Side-chain replacements in a minibinder against a Sphingomonadales DUF3768 protein

The starting design was a 63-residue minibinder that laid its strands across a helix of the target, a DUF3768 domain-containing protein from Sphingomonadales. All structures and binding effects described here were computed, and none was measured.

Target sequence: MLTEPIARAEQIAKLNDRARSGFDPSARIMFTRGCLDAFCSGDTQSGLVAQAELIKTMRRHSFEEDAYGERDFGAFTFRGEKVFFKVEYYDLNLEYGSEDPADASITARVVTIMLASEY

Starting design: EYEVDYDFQPYGNFVVARLPRLGDDDDEVIVYDIDEKRFYRMTWREFKRRKEEEILRILEELR

Binder residues Val15, Ala17, Ile30, Tyr32, Ile34 and Phe39 covered a largely nonpolar face formed by target Leu48, Val49, Ala52 and Ile55. The binder's helix brought its own Ile55, Ile58 and Leu59 against the target loop bearing Phe23 and Pro25, while the backbone of binder Gly12 formed hydrogen bonds with target Gly22 and Arg59. Each mutant was made from, and compared with, the best binder so far, called the working design.

1. P10T, V15W and A17F together were predicted to be very harmful. Binder Pro10 had touched target Ile29, and the strand residues Val15 and Ala17 had rested against target Leu48. The mutant could not be placed reliably. Two large rings may have crowded a surface suited to small side chains, although no replacement was isolated.

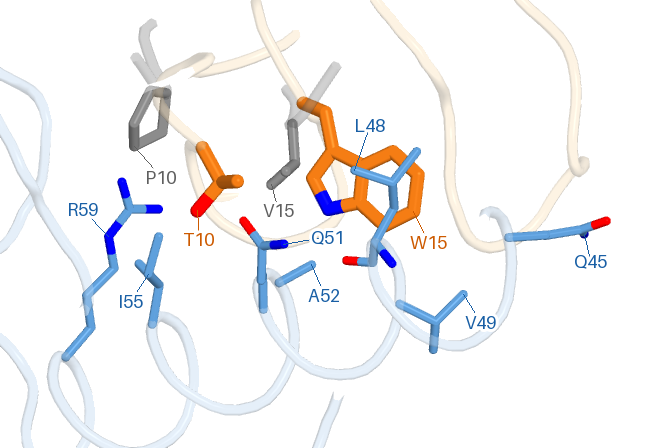
V15W and P10T near target Leu48, Gln51, Ala52 and Ile55, with old side chains gray, new ones orange and target residues blue. Here and below, any dashes link polar atoms that lie close in one sampled model; some don't hold up in repeat predictions, and the text doesn't count them.

2. Y2F, Y6L and F39L gave a mutant that scored far below the working design. Binder Tyr2 had met target Thr44, Tyr6 had grazed target Arg33, and Phe39 had spanned target Gln45, Leu48 and Val49 from the third strand. No dependable arrangement emerged, possibly because leucine covered less of the helix than the ring had.

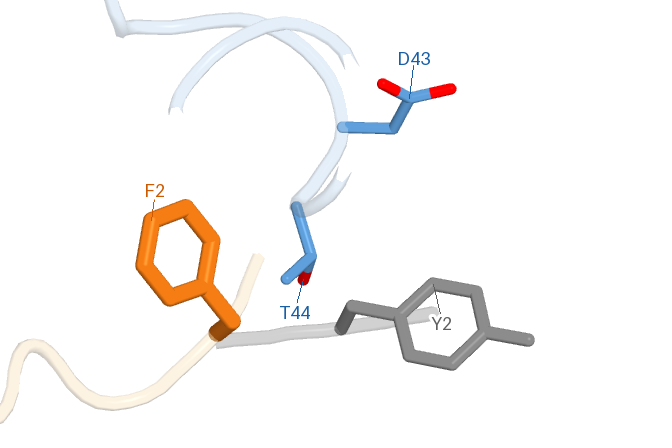
Y2F beside target Asp43 and Thr44.

3. Y6L, V15I and I55W were strongly disfavored by the calculation. Binder Val15 had fitted among target Leu48, Gln51 and Ala52, and binder Ile55 had leaned on target Pro25. Added bulk at either site could have disturbed the fit, but the mutant's position was too uncertain to tell.

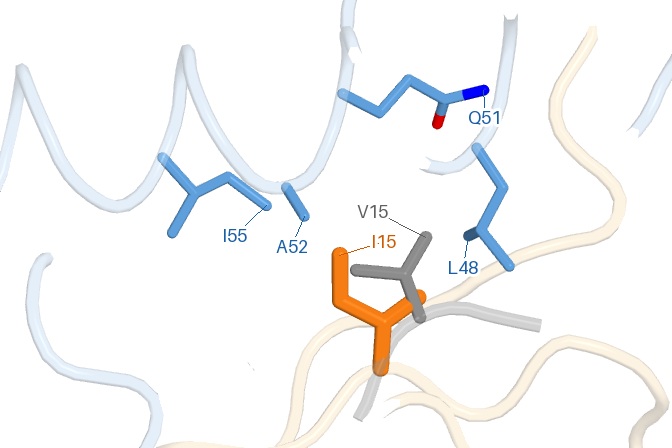
V15I among target Leu48, Gln51, Ala52 and Ile55.

4. With P10K, F39E and L62Y, the modelled interface deteriorated sharply. Binder Pro10 and Leu62 had contacted target Ile29 and Arg18, respectively, and no new contacts could be assigned. One plausible cost was putting a carboxylate, which prefers water, where binder Phe39 had covered target Leu48 and Val49.

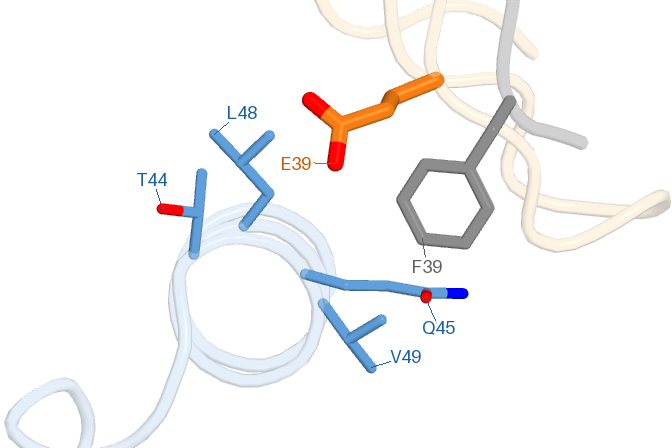
F39E beside target Gln45, Leu48 and Val49.

5. E3F, G12E and I30V were expected to make a much weaker binder. Binder Glu3 had lacked a stable partner, whereas Gly12 had supplied backbone hydrogen bonds and Ile30 had reached target Leu48. The complex was poorly defined, perhaps owing to the new loop charge or the shorter strand side chain.

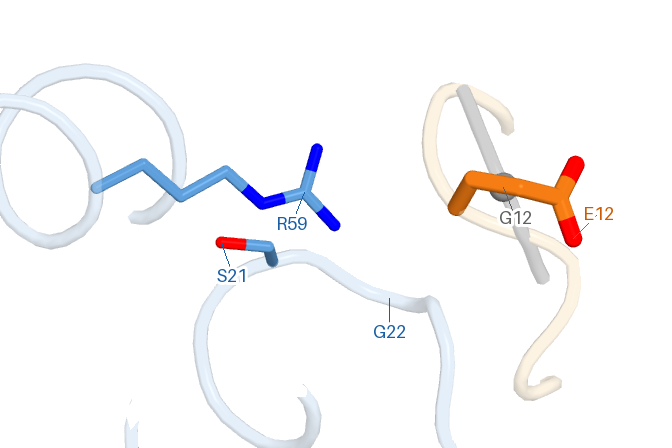
G12E, overlaid on the earlier design's pose, near target Ser21, Gly22 and Arg59.

6. The combination of K37R, F39I and R41I, all in the third strand, scored far below the working design. Arginine preserved the positive charge that had lain near target Lys56, and binder Arg41 had only brushed target Gln45. No trustworthy placement remained, and loss of the binder's Phe39 ring was again a possible cause.

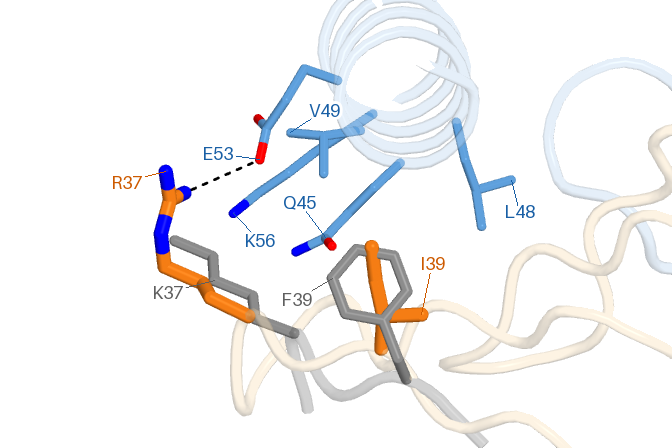
F39I and K37R near target Gln45, Leu48, Val49 and Lys56.

7. L19D, Y32K and L59N were predicted to be harmless but brought no gain, and they were not kept. Binder position 19 lost its contact with target Thr44, and Asn59 scarcely reached target Pro25. Binder Lys32 retained the tyrosine's contacts with target Val49 and Ala52 and added Leu48, presumably through its hydrocarbon stem. Binder Val15 lost target Ala52, but binder Lys37 no longer lay close to target Lys56, so reduced repulsion may have offset lost packing.

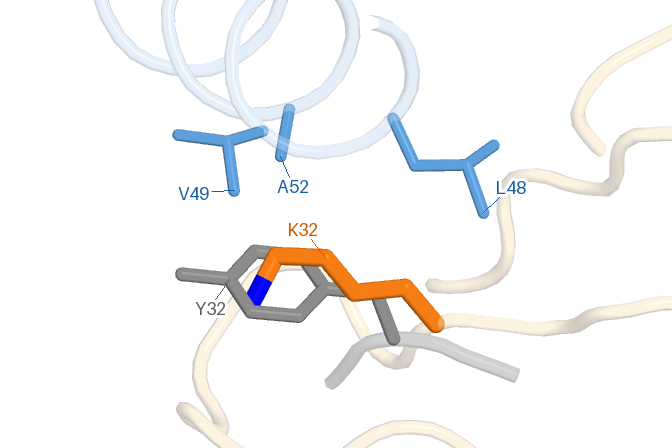
Y32K beside target Leu48, Val49 and Ala52.

8. I30Y was disfavored by the calculation. The isoleucine had pressed against target Leu48 from the binder's second strand, and the mutant had no well-defined position. A long ring with a polar tip probably fitted this nonpolar site less well.

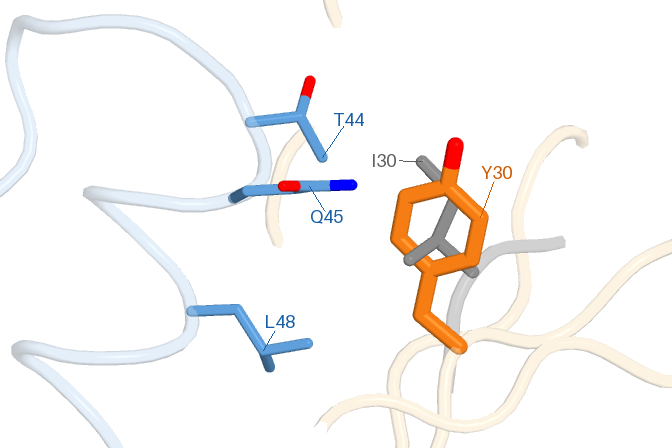
I30Y near target Thr44, Gln45 and Leu48.

9. After Y2F, F8M and I58W, the modelled interface deteriorated. Binder Tyr2 had contacted target Thr44, Phe8 had skimmed target Ile29 and Gln51, and Ile58 had sat against target Phe23 and Pro25. Tryptophan may have been too large there, but without a reliable complex this remained conjecture.

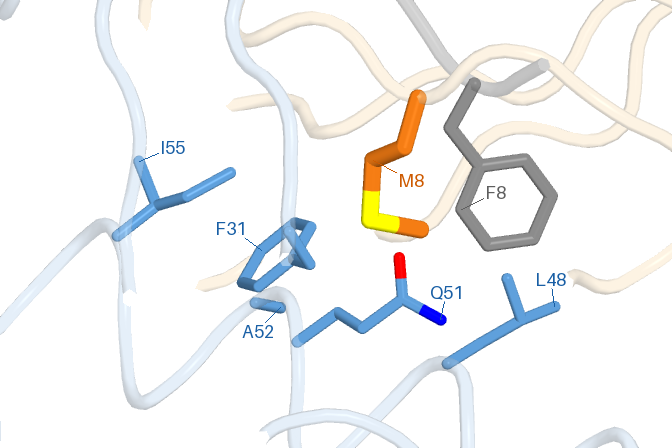
F8M near target Phe31, Leu48, Gln51 and Ile55.

10. L19S was predicted to be harmful. The leucine had reached target Thr44 from the binder's first strand, and its replacement left the placement uncertain. Losing that contact was an incomplete explanation, since mutant 7 had also lost it at no net cost.

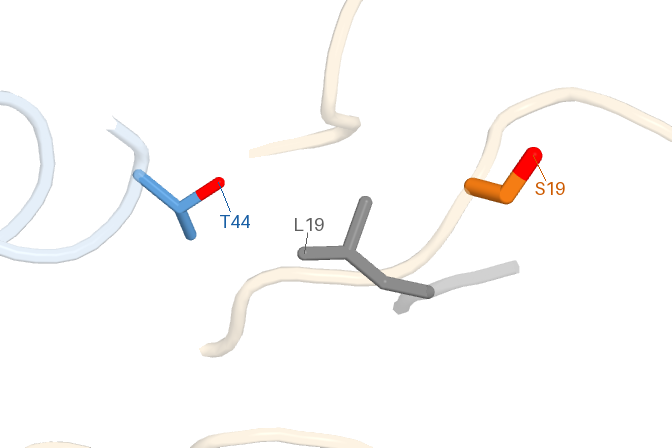
L19S, overlaid on the earlier design's pose, beside target Thr44.

11. F8H, P10R and Y32P yielded what was expected to be a far weaker binder. Binder Phe8 and Pro10 had lain by target Ile29, and Tyr32 against target Val49 and Ala52; the new contacts were unresolved. Proline lacks a backbone amide hydrogen and may have disrupted the second strand, although the loop replacements could also have contributed.

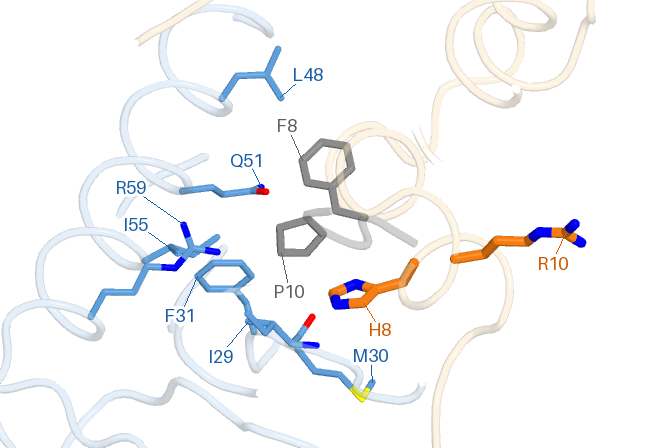
P10R and F8H, overlaid on the earlier design's pose, near target Ile29, Phe31 and Ile55.

12. With G12L, the modelled interface improved, and the mutant became the working design. This binder loop residue kept its backbone hydrogen bond to target Arg59 but lost the one to target Gly22. The contacts did not explain the gain, though leucine may have restrained a loop that glycine left flexible.

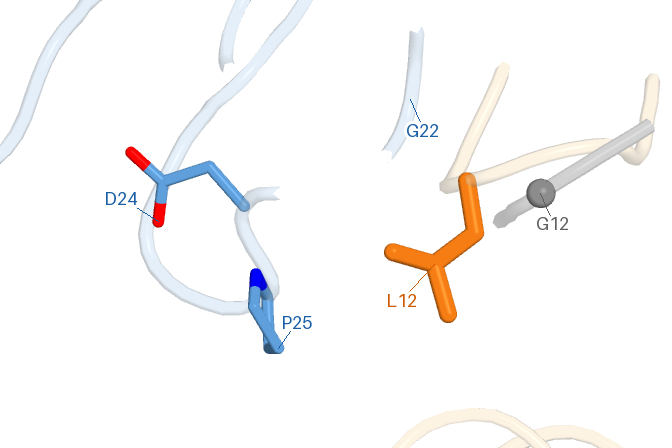
G12L near target Gly22, Asp24 and Pro25.

13. Y32K scored far below the working design. Binder Tyr32 had covered target Val49 and Ala52, and with lysine no convincing complex formed. This nonpolar patch appeared to prefer a ring to a charge. The tolerance of lysine in mutant 7 presumably depended on the accompanying replacements or on binder Gly12.

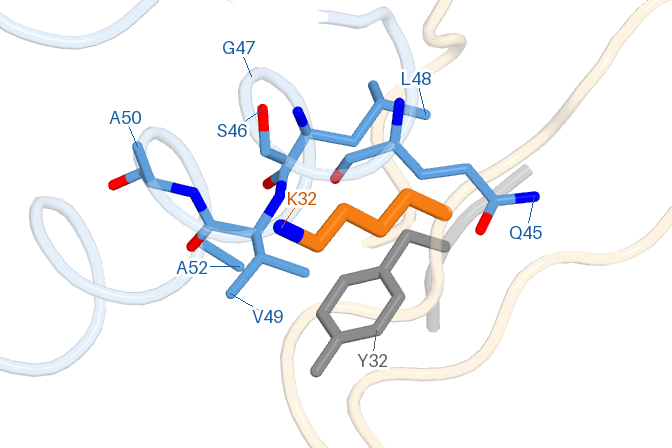
Y32K, overlaid on the earlier design's pose, near target Leu48, Val49 and Ala52.

14. I30L was expected to weaken binding. Both side chains contacted target Leu48, so no lost partner accounted for the result. Together with mutant 8, this suggested that shape mattered at binder position 30, perhaps because isoleucine branches next to the backbone, which suits a strand.

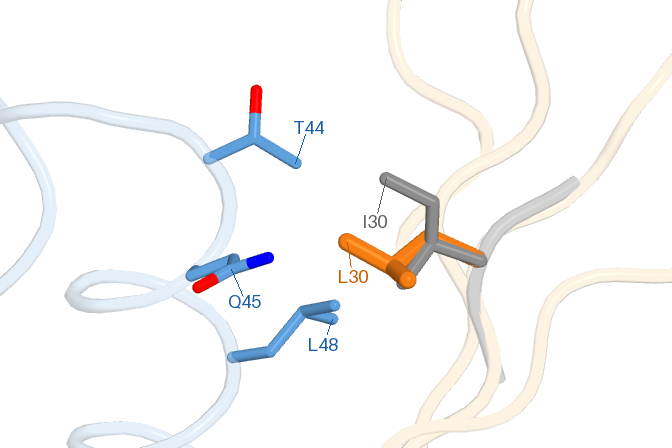
I30L near target Thr44, Gln45 and Leu48.

15. E1G, Y2F and E3D were predicted to be helpful, and all were carried forward. Binder Tyr2 had by now only grazed target Asp37, whereas Phe2 settled against target Thr32 and Glu118. Gly1 gave up a faint contact with target Arg33, and Asp3 kept one. The new packing may have helped, but the gain belonged to the group, and Y2F had also appeared in the disfavored mutants 2 and 9.

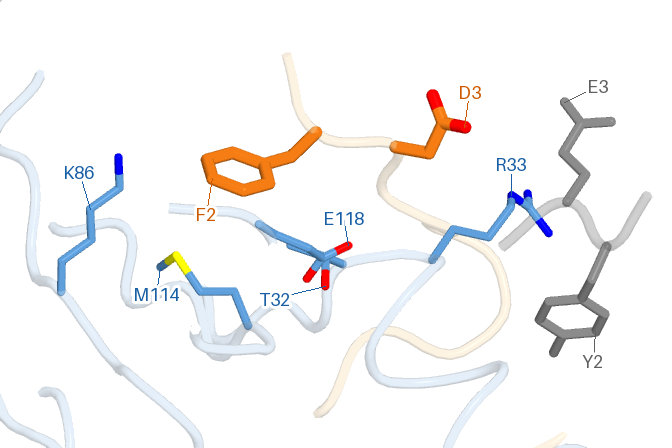
Y2F and E3D, with the old binder overlaid on the new pose, near target Thr32, Arg33 and Glu118.

16. F8S, Y32K and I55A were heavily disfavored by the calculation. Binder Phe8 had no lasting contact at this stage, Tyr32 had covered target Val49 and Ala52, and binder Ile55 had met target Pro25. The mutant's position was indeterminate, and mutant 13 pointed to the lysine as the likeliest cause.

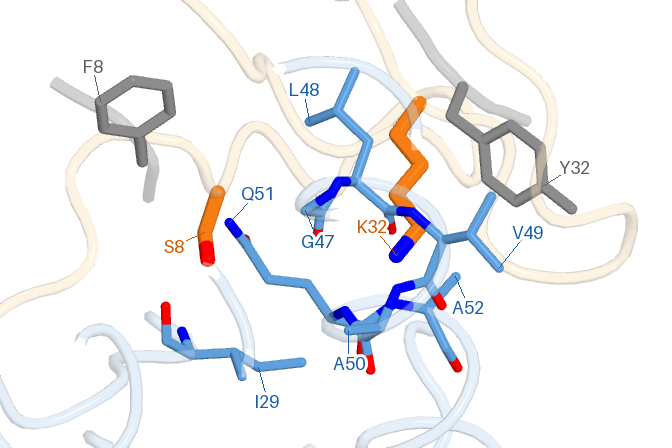
Y32K and F8S, overlaid on the earlier design's pose, near target Ile29, Val49 and Ala52.

17. V15I was predicted to be very harmful. Binder Val15 had nestled among target Leu48, Gln51 and Ala52, and one extra carbon left no credible placement. The site probably had little spare room, which could also account for mutant 3.

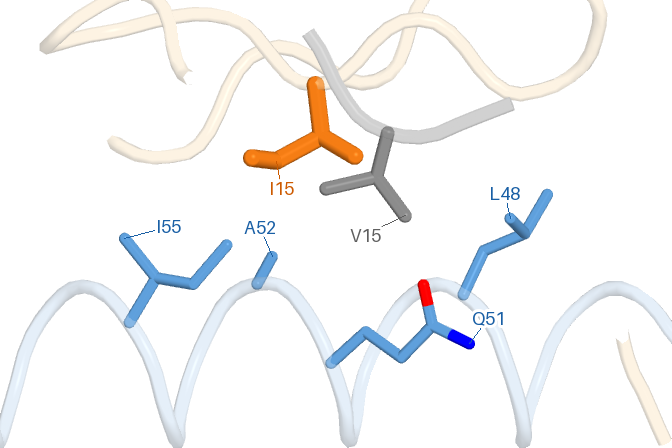
V15I beside target Leu48, Gln51, Ala52 and Ile55.

18. The mutant carrying F8S, I55A and I58V scored above the working design and replaced it. Binder Ser8, like the phenylalanine, had no consistent partner. Binder Ala55 still touched target Pro25, and Val58 still met target Phe23 and Pro25. Binder Leu12 gained contacts with target Gly22 and Pro25, and binder Leu59 with Pro25, although binder Asn13 lost a hydrogen bond to target Arg59. Smaller helix side chains may have let the target loop sit closer. The result further implicated Y32K in mutant 16.

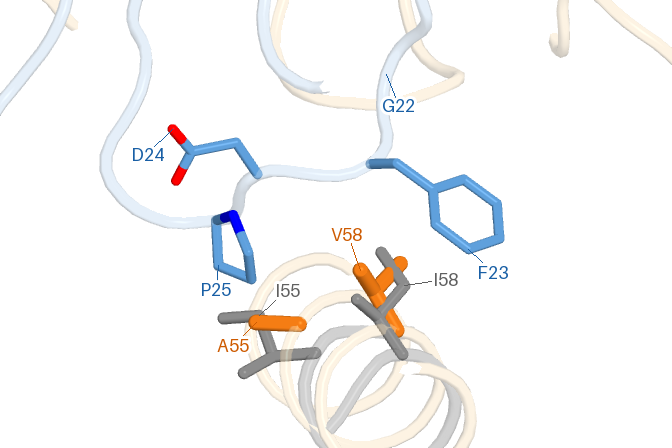
I58V and I55A beside target Gly22, Phe23, Asp24 and Pro25.

19. With N13Q, the modelled interface deteriorated. Both amides made only marginal contact with target Arg59, but the neighboring binder Leu12 lost its packing against target Gly22. The longer side chain may have shifted the loop without gaining an interaction of its own.

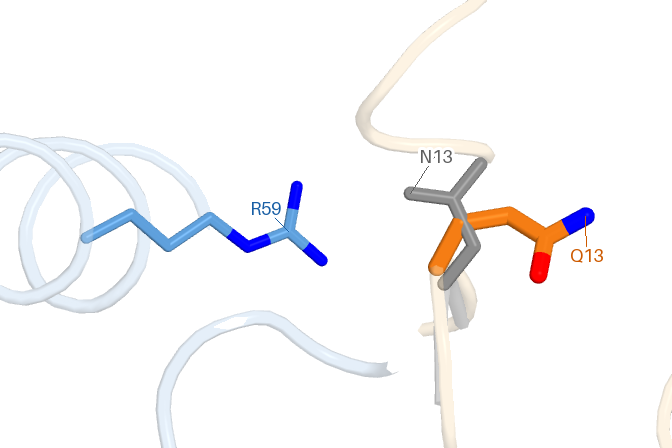
N13Q beside target Arg59.

The best design overall was mutant 18, which carried E1G, Y2F, E3D, F8S, G12L, I55A and I58V. It scored far above the starting design, and its interface was predicted with confidence.

Final design: GFDVDYDSQPYLNFVVARLPRLGDDDDEVIVYDIDEKRFYRMTWREFKRRKEEEALRVLEELR

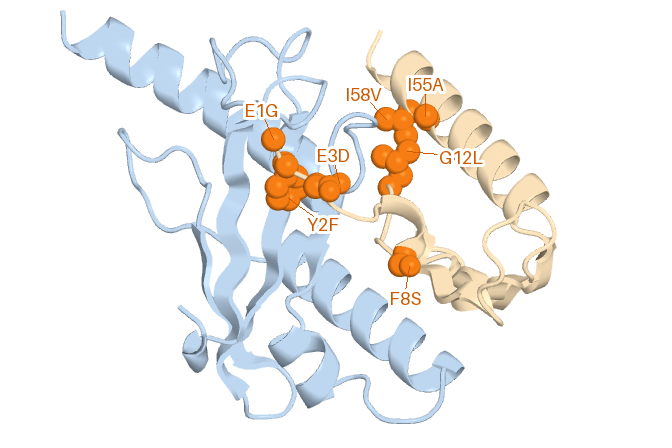
The whole final complex, with the target pale blue, the binder pale orange and side chains that differ from the start as orange spheres.

The predictions favored a closely fitted, largely nonpolar surface over target Leu48, Val49, Ala52 and Ile55. On the binder, this meant small side chains at Val15 and Ala17, isoleucine at positions 30 and 34, and rings at Tyr32 and Phe39. Single replacements supported the preferences at positions 15, 30 and 32; positions 17 and 39 changed only in combinations, and position 34 never changed. Around target Gly22, Phe23 and Pro25, the calculation favored binder Leu12 and, as part of a group, compact Ala55 and Val58 alongside Leu59. In the final model, binder Pro10 also lay against target Ile29, Phe31 and Ile55, while target Arg59 formed a hydrogen bond with the binder's Leu12 backbone and a salt bridge with binder Asp35. The changes to avoid, on these predictions, were enlarging binder Val15, reshaping Ile30, lengthening Asn13, putting serine at position 19 or lysine alone at position 32 and, less certainly, removing the ring of Phe39.